The target was a DUF4143 domain-containing protein from Piscirickettsiaceae.

Target sequence: MARWFVKDSAKETIQLHQSQTEFSWHGYQKQVIRPSGSQKKDKFTTYQVANQELLYLEKNLKFTWSPGLFDSTSIVYAIQWYAKQHRDLNQAKLQLHVGKKQYPLHFSEQYQAAMVQLGYGRSAAEKFRFGNQRYEIDLWLLPQVEYFPGKVRIYDREEKQTLLLTLQKLPKFN

Starting minibinder: MKIIVEVNEFYPNDPSSLTLKANVTIKIIDEDTGEVLIQFEDVKVELEVDSKDILSEEEKEKLLKKYLKKYLN

Structure prediction before any mutation:
């Protein structure tokens, strides 16, 4: 074993309602998958939307749900949906659900003619910046690829950590 | 619409850097047909720590372990 801590894997499954007028988050599950022979059980984190409430099933907790509420993965695609349709991101009223907390996510800046370095080369992008008291998020959307993200940068002001996600290959469309 | 994210491997990119690497696949699925509409086969994930101090390799490894524990626990 070359790496002393890295045999676990993770799977997120996210349910979204999408139409020409709606993009909203309705379900989420994260499964941490333990390696074969592990004495640890797989861990599940499950959220469901019912009766306009967000239910954290494993902890039996309830949170307020709103049409602008998303987890950290799906919020990227909510922003993509707004940008692709040229919708006003200031009116999106986005909320970020992380752990057991919800943070408003405020749109601050857009750079229409940006360039981003991806694993397969440089690409033209539109860069969007969002933030709140805890997080700063930069999102490089690729207009030539239906505004899907090429790069995401998330800065956590409390942990003083930056998470970078960078596309290494062109996406496959069906 | 369903999104499936799979994170298959977690490993240090370089013992001398503050970089955690993971292989990530993302699928966007049409719920009505079950077809994969869009697939992102390779997304690189990197963790950087904002430090004004020069960190030893041991201190860097400790921070990467802390991030992994948060994600996997």
């Amino acid at each position: 074993m070359a790496r002393w801590f890295v045999k676990d894997s993770a799977k997120e499954t996210i349910q979204l309602h999408q139409s020409q007028t709606e993009f909203s988050w309705h379900g989420y599950q994260k499964q941490v998958i333990r390696p074969s022979g592990s004495q640890k059980k797989d861990k599940f984190t499950t959220y469901q939307v019912a009766n306009q409430e967000l239910l954290y099933l494993e902890k039996n907790l309830k949170f307020t749900w709103s049409p602008g509420l998303f987890d950290s993965t799906s919020i990227v695609y909510a922003i993509q949906w707004y940008a692709k349709q040229h919708r006003d991101l200031n009116q999106a009223k986005l909320q970020l659900h992380v752990g057991k907390k919800q943070y408003p996510l405020h749109f601050s800046e857009q750079y229409q003619a940006a360039m981003v370095q991806l694993g397969y080369g440089r690409s033209a992008a539109e860069k969007f910046r969002f933030g709140n008291q805890r997080y700063e998020i930069d999102l490089w959307l690729l207009p030539q690829v239906e505004y899907f993200p090429g790069k995401v940068r998330i800065y956590d002001r409390e942990e003083k950590q930056t998470l970078l996600l960078t596309l290494q290959k062109l996406p496959k469309f069906n | 619409m369903k999104i499936i994210v799979e994170v298959n491997e977690f490993y240090p990119n370089d013992p001398s850097s503050l970089t955690l690497k993971a292989n990530v696949t993302i699928k966007i699925i049409d719920e009505d047909t079950g077809e994969v509409l869009i697939q992102f086969e390779d997304v690189k994930v990197e963790l950087e720590v904002d430090s004004k101090d020069i960190l030893s390799e041991e201190e860097k490894e400790k921070l990467l372990k802390k991030y992994l524990k948060k994600y996997l626990n």

All structures and binding effects were predicted by computer, not measured.

The first mutant carried the binder replacements Y11E, D50E and Y67E. It outperformed the starting design in silico and became the parent sequence. Loop position 11 moved from target R3 to F5. In strand 4, the longer E50 traded a hydrogen bond to target Y155 for packing, while keeping its backbone bond to target K160. In the helix, E67 gave up contact with target L163 and sat near the like charge of target E159, a possible cost outweighed by the other changes.

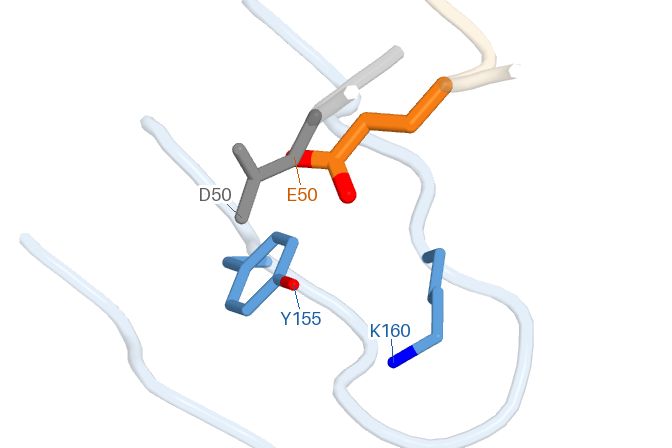
D50E beside target Y155 and K160, with the old side chain gray, the new one orange and target residues blue. These views use one predicted model apiece and draw its polar contacts as dashes; the text counts only contacts that most of the models share.

With V5Q, V7A and Y71F, computed binding was essentially unchanged, and the parent sequence stayed. Both strand 1 positions kept their backbone hydrogen bonds, to target E12 and A10, which may explain the tolerance, since such bonds need no particular side chain. Q5 added a hydrogen bond to target E12, while the ring at helix position 71 shifted its packing from target A10 and K30 to L163.

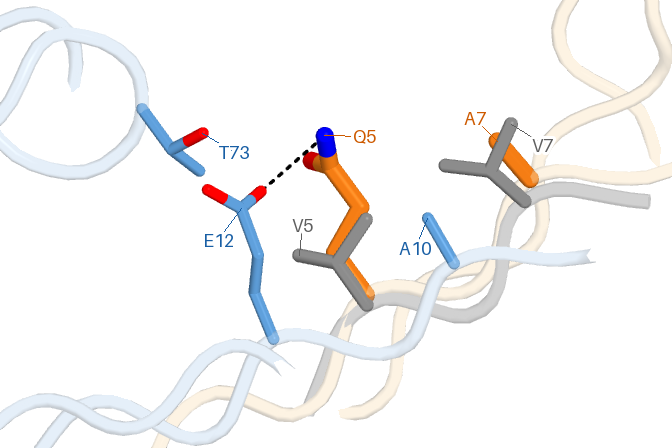
V5Q and V7A with target A10, E12 and T73.

Next came N8S and I26Y, and the modelled interface deteriorated sharply. Position 8 in strand 1 only grazed the target before and after. In strand 2, the larger Y26 approached target T73, Y77 and L165 without settling against them, and nearby binder I28 lost contact with target F148. Tyrosine may have disturbed the local packing, although these faint contacts do not fully explain the loss.

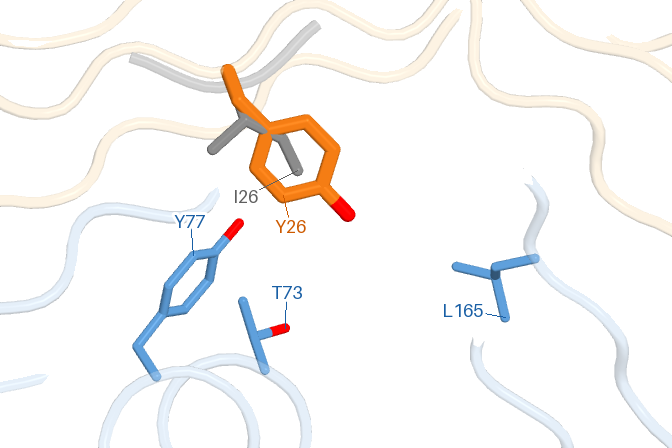
I26Y near target T73, Y77 and L165.

The mutant combining M1L and V43A was expected to reduce affinity greatly. At the start of strand 1, methionine had rested against target L16 and F23, whereas leucine reached only L16. In strand 4, alanine lost valine's packing against target L165, as did neighboring binder V45. Both replacements thinned hydrophobic contacts, so either could have been responsible.

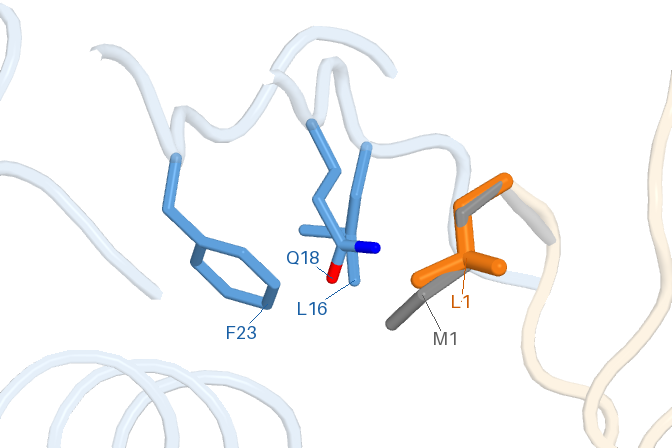
M1L with target L16, Q18 and F23.

Introducing E50D and E61I left the modelled interface about as good as before, and neither was kept. D50 held on to target K160 but no longer lay against Y155. In the helix, isoleucine leaned on target W4 as glutamate had, suggesting that this contact did not require a charge.

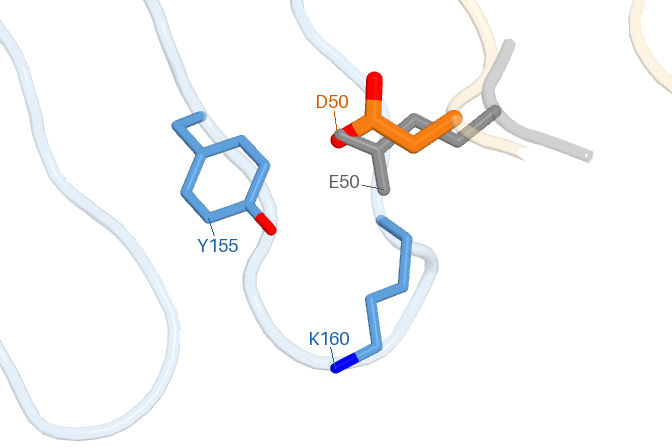
E50D beside target Y155 and K160.

A mutant with E41Y, V45T and E61D underperformed badly in silico. Tyrosine at loop position 41 gave up the salt bridge and packing with target K172. In strand 4, T45 lost valine's close fit against target L163 and L165, plausibly because a hydroxyl suits those leucines less than a methyl group does. D61 stayed against target W4 and added a hydrogen bond, making it a less obvious suspect.

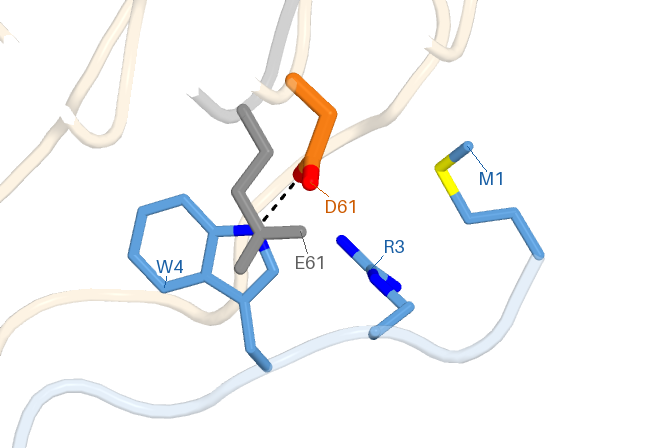
E61D with target M1, R3 and W4.

When P12A and E48K were made together, computed binding went up, and this mutant became the parent sequence. Proline has no backbone NH to donate. Alanine does, and at loop position 12 it formed a backbone hydrogen bond with target W4 while preserving the packing there. K48 simply retained the strand 4 backbone pairing with target T162. The new bond offered the clearer explanation, but neither replacement was tested alone.

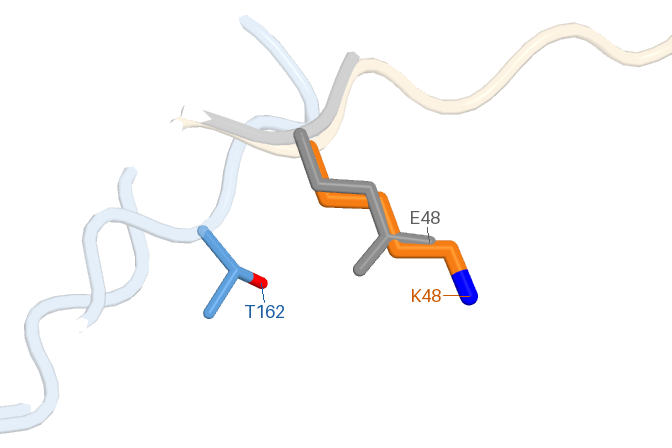
E48K opposite target T162.

The pair F40Q and D42M was expected to reduce affinity. In strand 3, F40 had nestled among target F148, L167 and P171. Glutamine gained a hydrogen bond to target Y77 but lost L167, probably a poor exchange in so hydrophobic a patch. In the following loop, M42 lay along target L165 to L167 instead of Q168 and K169, and binder E41 lost its salt bridge.

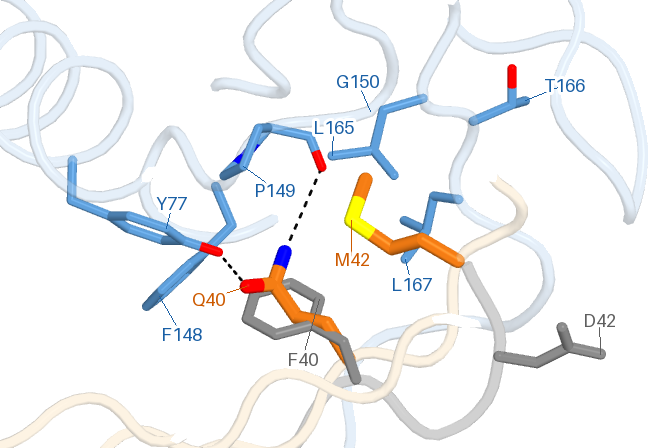
F40Q and D42M with target Y77, F148 and L165 to L167.

N13Q and Q39W made no appreciable difference to computed binding and were set aside. Loop position 13 exchanged target R3 for target M1. In strand 3, tryptophan made the same backbone bond to target K172 as glutamine had, and its large ring found no additional packing.

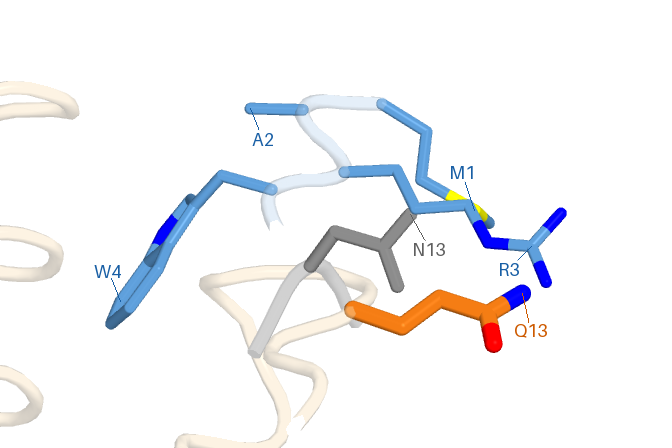
N13Q near target M1, A2, R3 and W4.

The mutant bearing E57L and E67Q performed on a par with the parent sequence in silico and was not adopted. Neither residue at helix position 57 engaged the target consistently in this comparison. Q67 removed the like-charge pairing with target E159 but also lost a hydrogen bond to target Q161, two effects that may have cancelled.

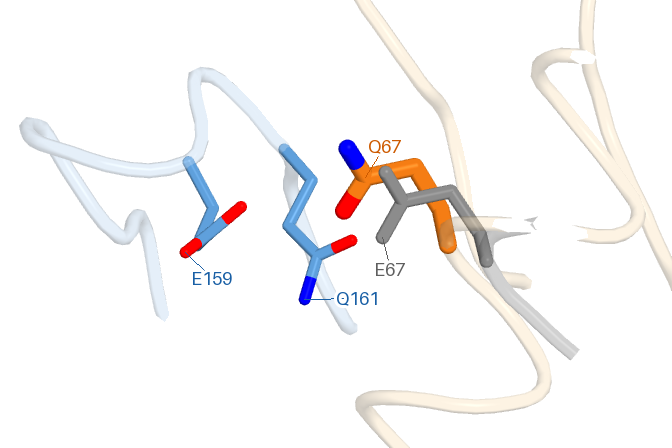
E67Q with target E159 and Q161.

With V24M and N73D, the modelled interface improved, and both entered the parent sequence. In strand 2, valine had made no lasting contact, whereas the longer methionine reached target L165. At the binder's C-terminus, aspartate kept the backbone hydrogen bond to target K43 and added salt bridges with target R34 and K40. An acid is a natural match for that basic patch, though the share of each replacement remained unknown.

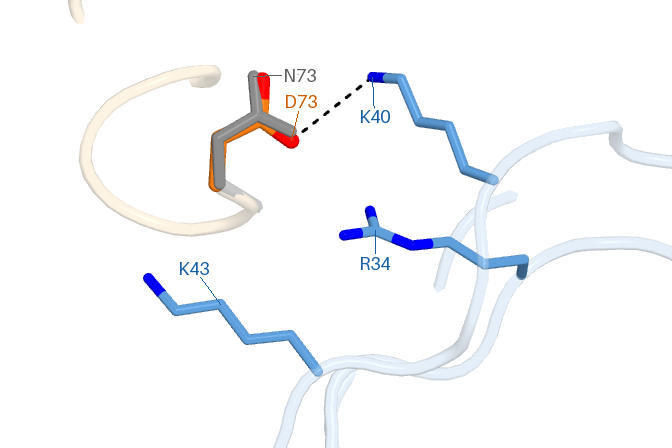
N73D among target R34, K40 and K43.

P15R, V43W and V49D followed, and computed binding went down steeply. Loop position 15 still touched target M1. In strand 4, W43 spread from target L165 onto P149, G150, T166 and L167, while binder M24 lost its hold on L165. D49 gave up valine's packing against target Q161. Crowding by tryptophan or the new charge at 49 could have outweighed the wider contact.

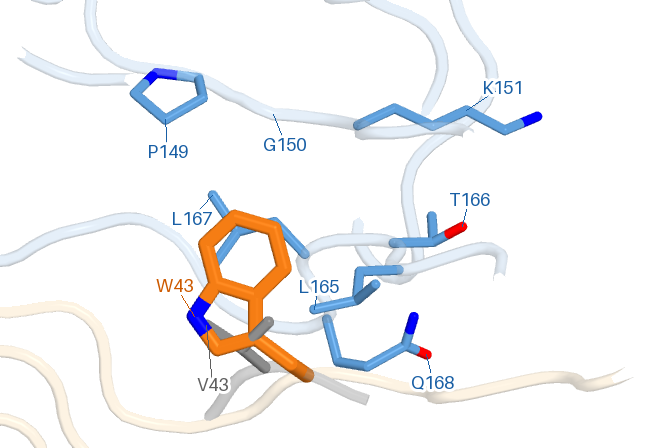
V43W with target P149 to K151 and L165 to Q168.

E46M with E61Q was expected to leave affinity much the same, so the parent sequence stood. The backbone partner of strand 4 position 46 changed from target L164 to T166, and methionine lay against target Q168, suggesting a slip in strand alignment. Q61 stayed on target M1 and hydrogen-bonded to W4 instead of packing against it.

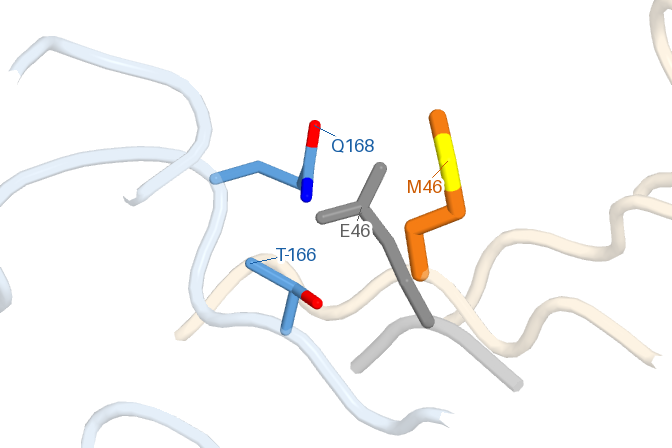
E46M near target T166 and Q168, with the old binder superimposed on the new pose.

Combining P15I, E50D and E61I made the modelled interface deteriorate severely. I15 moved from target M1 to W4, I61 lost both, and D50 kept its contacts with target K160. Strand 1 also slid, with binder M1 pairing with target Q18 instead of L16. Because E50D and E61I had been neutral together, suspicion fell on losing the rigid proline, although the parent sequence had changed since then.

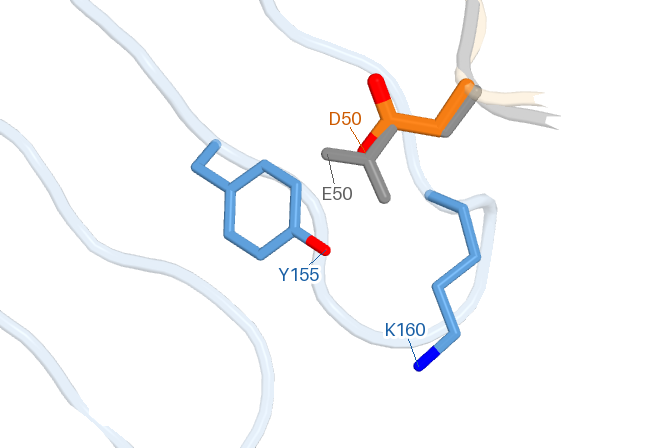
E50D with target Y155 and K160.

The mutant containing K2N, P15M and E41S underperformed by a wide margin in silico. In strand 1, the long lysine had lain across target T13 and Q15, and asparagine held neither. M15 let go of target M1, and S41 lost the salt bridge to target K172. The backbone bond from binder A12 to target W4 also vanished, consistent with P15 helping to shape that loop.

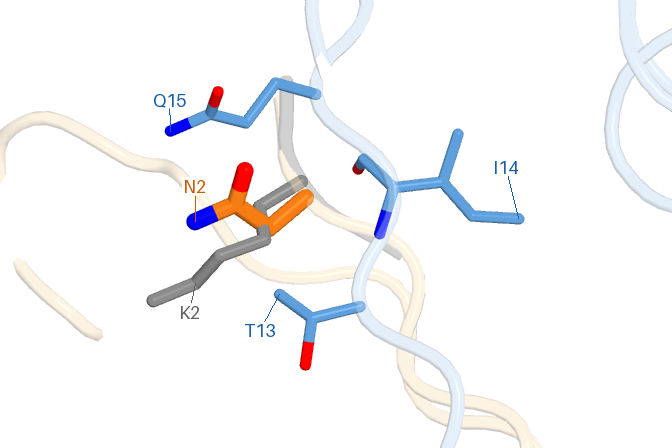
K2N opposite target T13, I14 and Q15.

After the helix replacements E61R, E67L and Y71F, computed binding went down. R61 lost target M1 and W4, and F71 kept its backbone bond to target K30 but no longer packed there or against A10. L67 did gain a hydrophobic partner in target L163. The binder's overall placement shifted too, making the loss hard to assign.

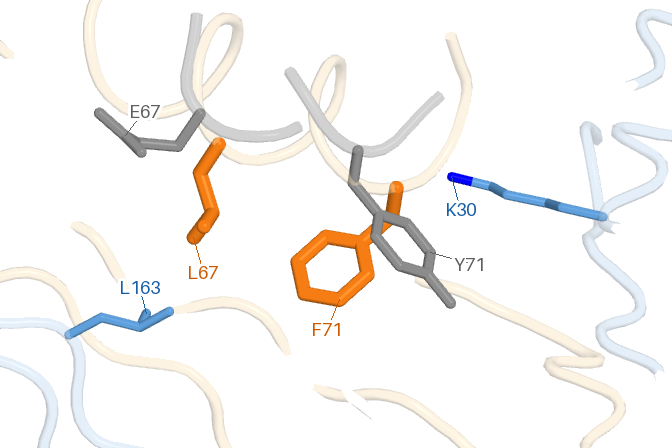
Y71F and E67L with target K30 and L163, the old binder overlaid on the new pose.

For E41D and E46L, the modelled interface was neither clearly better nor worse, and the parent sequence was retained. D41 swapped the salt bridge with target K172 for a backbone bond to it and a hydrogen bond to target N174, so that bridge appeared replaceable. L46, like methionine before it, paired with target T166 rather than L164 and rested against Q168.

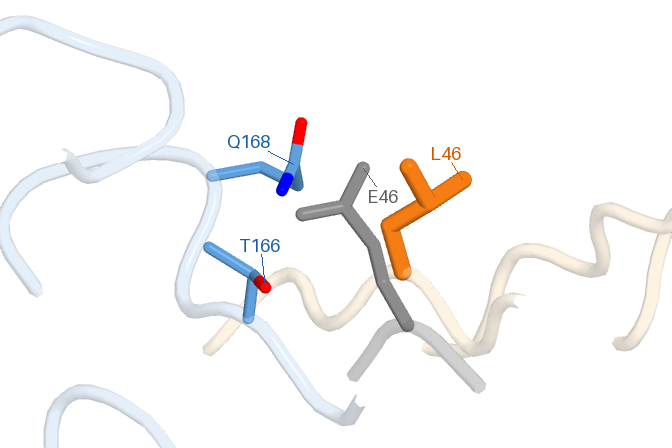
E46L near target T166 and Q168, with the old binder fitted onto the new pose.

Together, I38V and L64F were expected to reduce affinity substantially. In strand 3, isoleucine had packed against target F148 and F173, and valine, just one carbon smaller, held neither. In the helix, F64 kept leucine's contact with target W4 but lost target M1. The binder also shifted as a whole, suggesting that shape mattered even when side chains stayed hydrophobic.

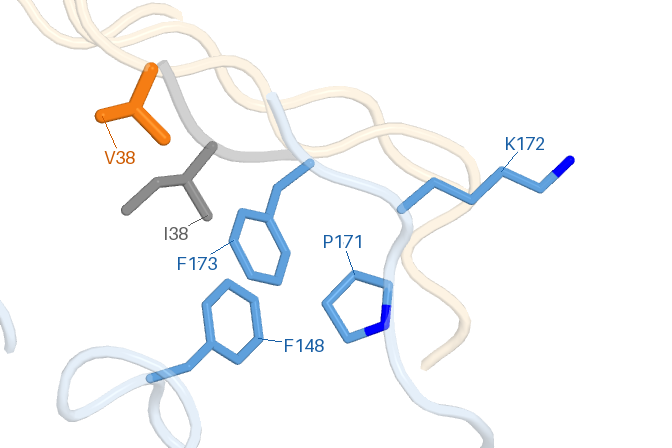
I38V with target F148, P171, K172 and F173.

The best design overall carried Y11E, P12A, V24M, E48K, D50E, Y67E and N73D. It far outperformed the starting design in silico, and its interface was predicted with confidence.

Final minibinder: MKIIVEVNEFEANDPSSLTLKANMTIKIIDEDTGEVLIQFEDVKVELKVESKDILSEEEKEKLLKKELKKYLD

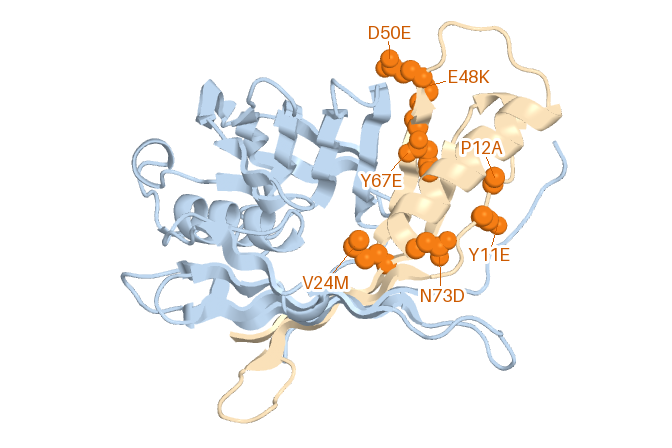
The final complex, with the target pale blue, the binder pale orange and side chains that differ from the start as orange spheres.

The predictions favored a binder that paired its backbone with the target's along several stretches: strand 1 with target A10 to L16, strand 4 with target K160 to T166, and strand 3 with target K172 and N174. The loop after strand 1 extended this pairing, with alanine at 12 bonding to target W4 and proline retained at 15.

Among side chains, they favored well-fitted hydrophobic residues: binder M1 against target L16 and F23, binder I38 and F40 around target F148, binder M24, V43 and V45 on target L165, and binder L64 on target M1 and W4. Around these, the preferred design placed a long lysine at 2 across target T13 and Q15, an acid at 41 near target K172, and another at 73 beside target R34 and K40. Positions 5, 7, 39 and 46, which bound mainly through their backbones, tolerated the replacements tried.

The predictions argued against shrinking position 38, making 43 much smaller or larger, putting polar residues at 40, 45 or 49, adding aromatic bulk at 26 or 64, and replacing P15. Because every mutant combined replacements, each of these preferences remained an inference.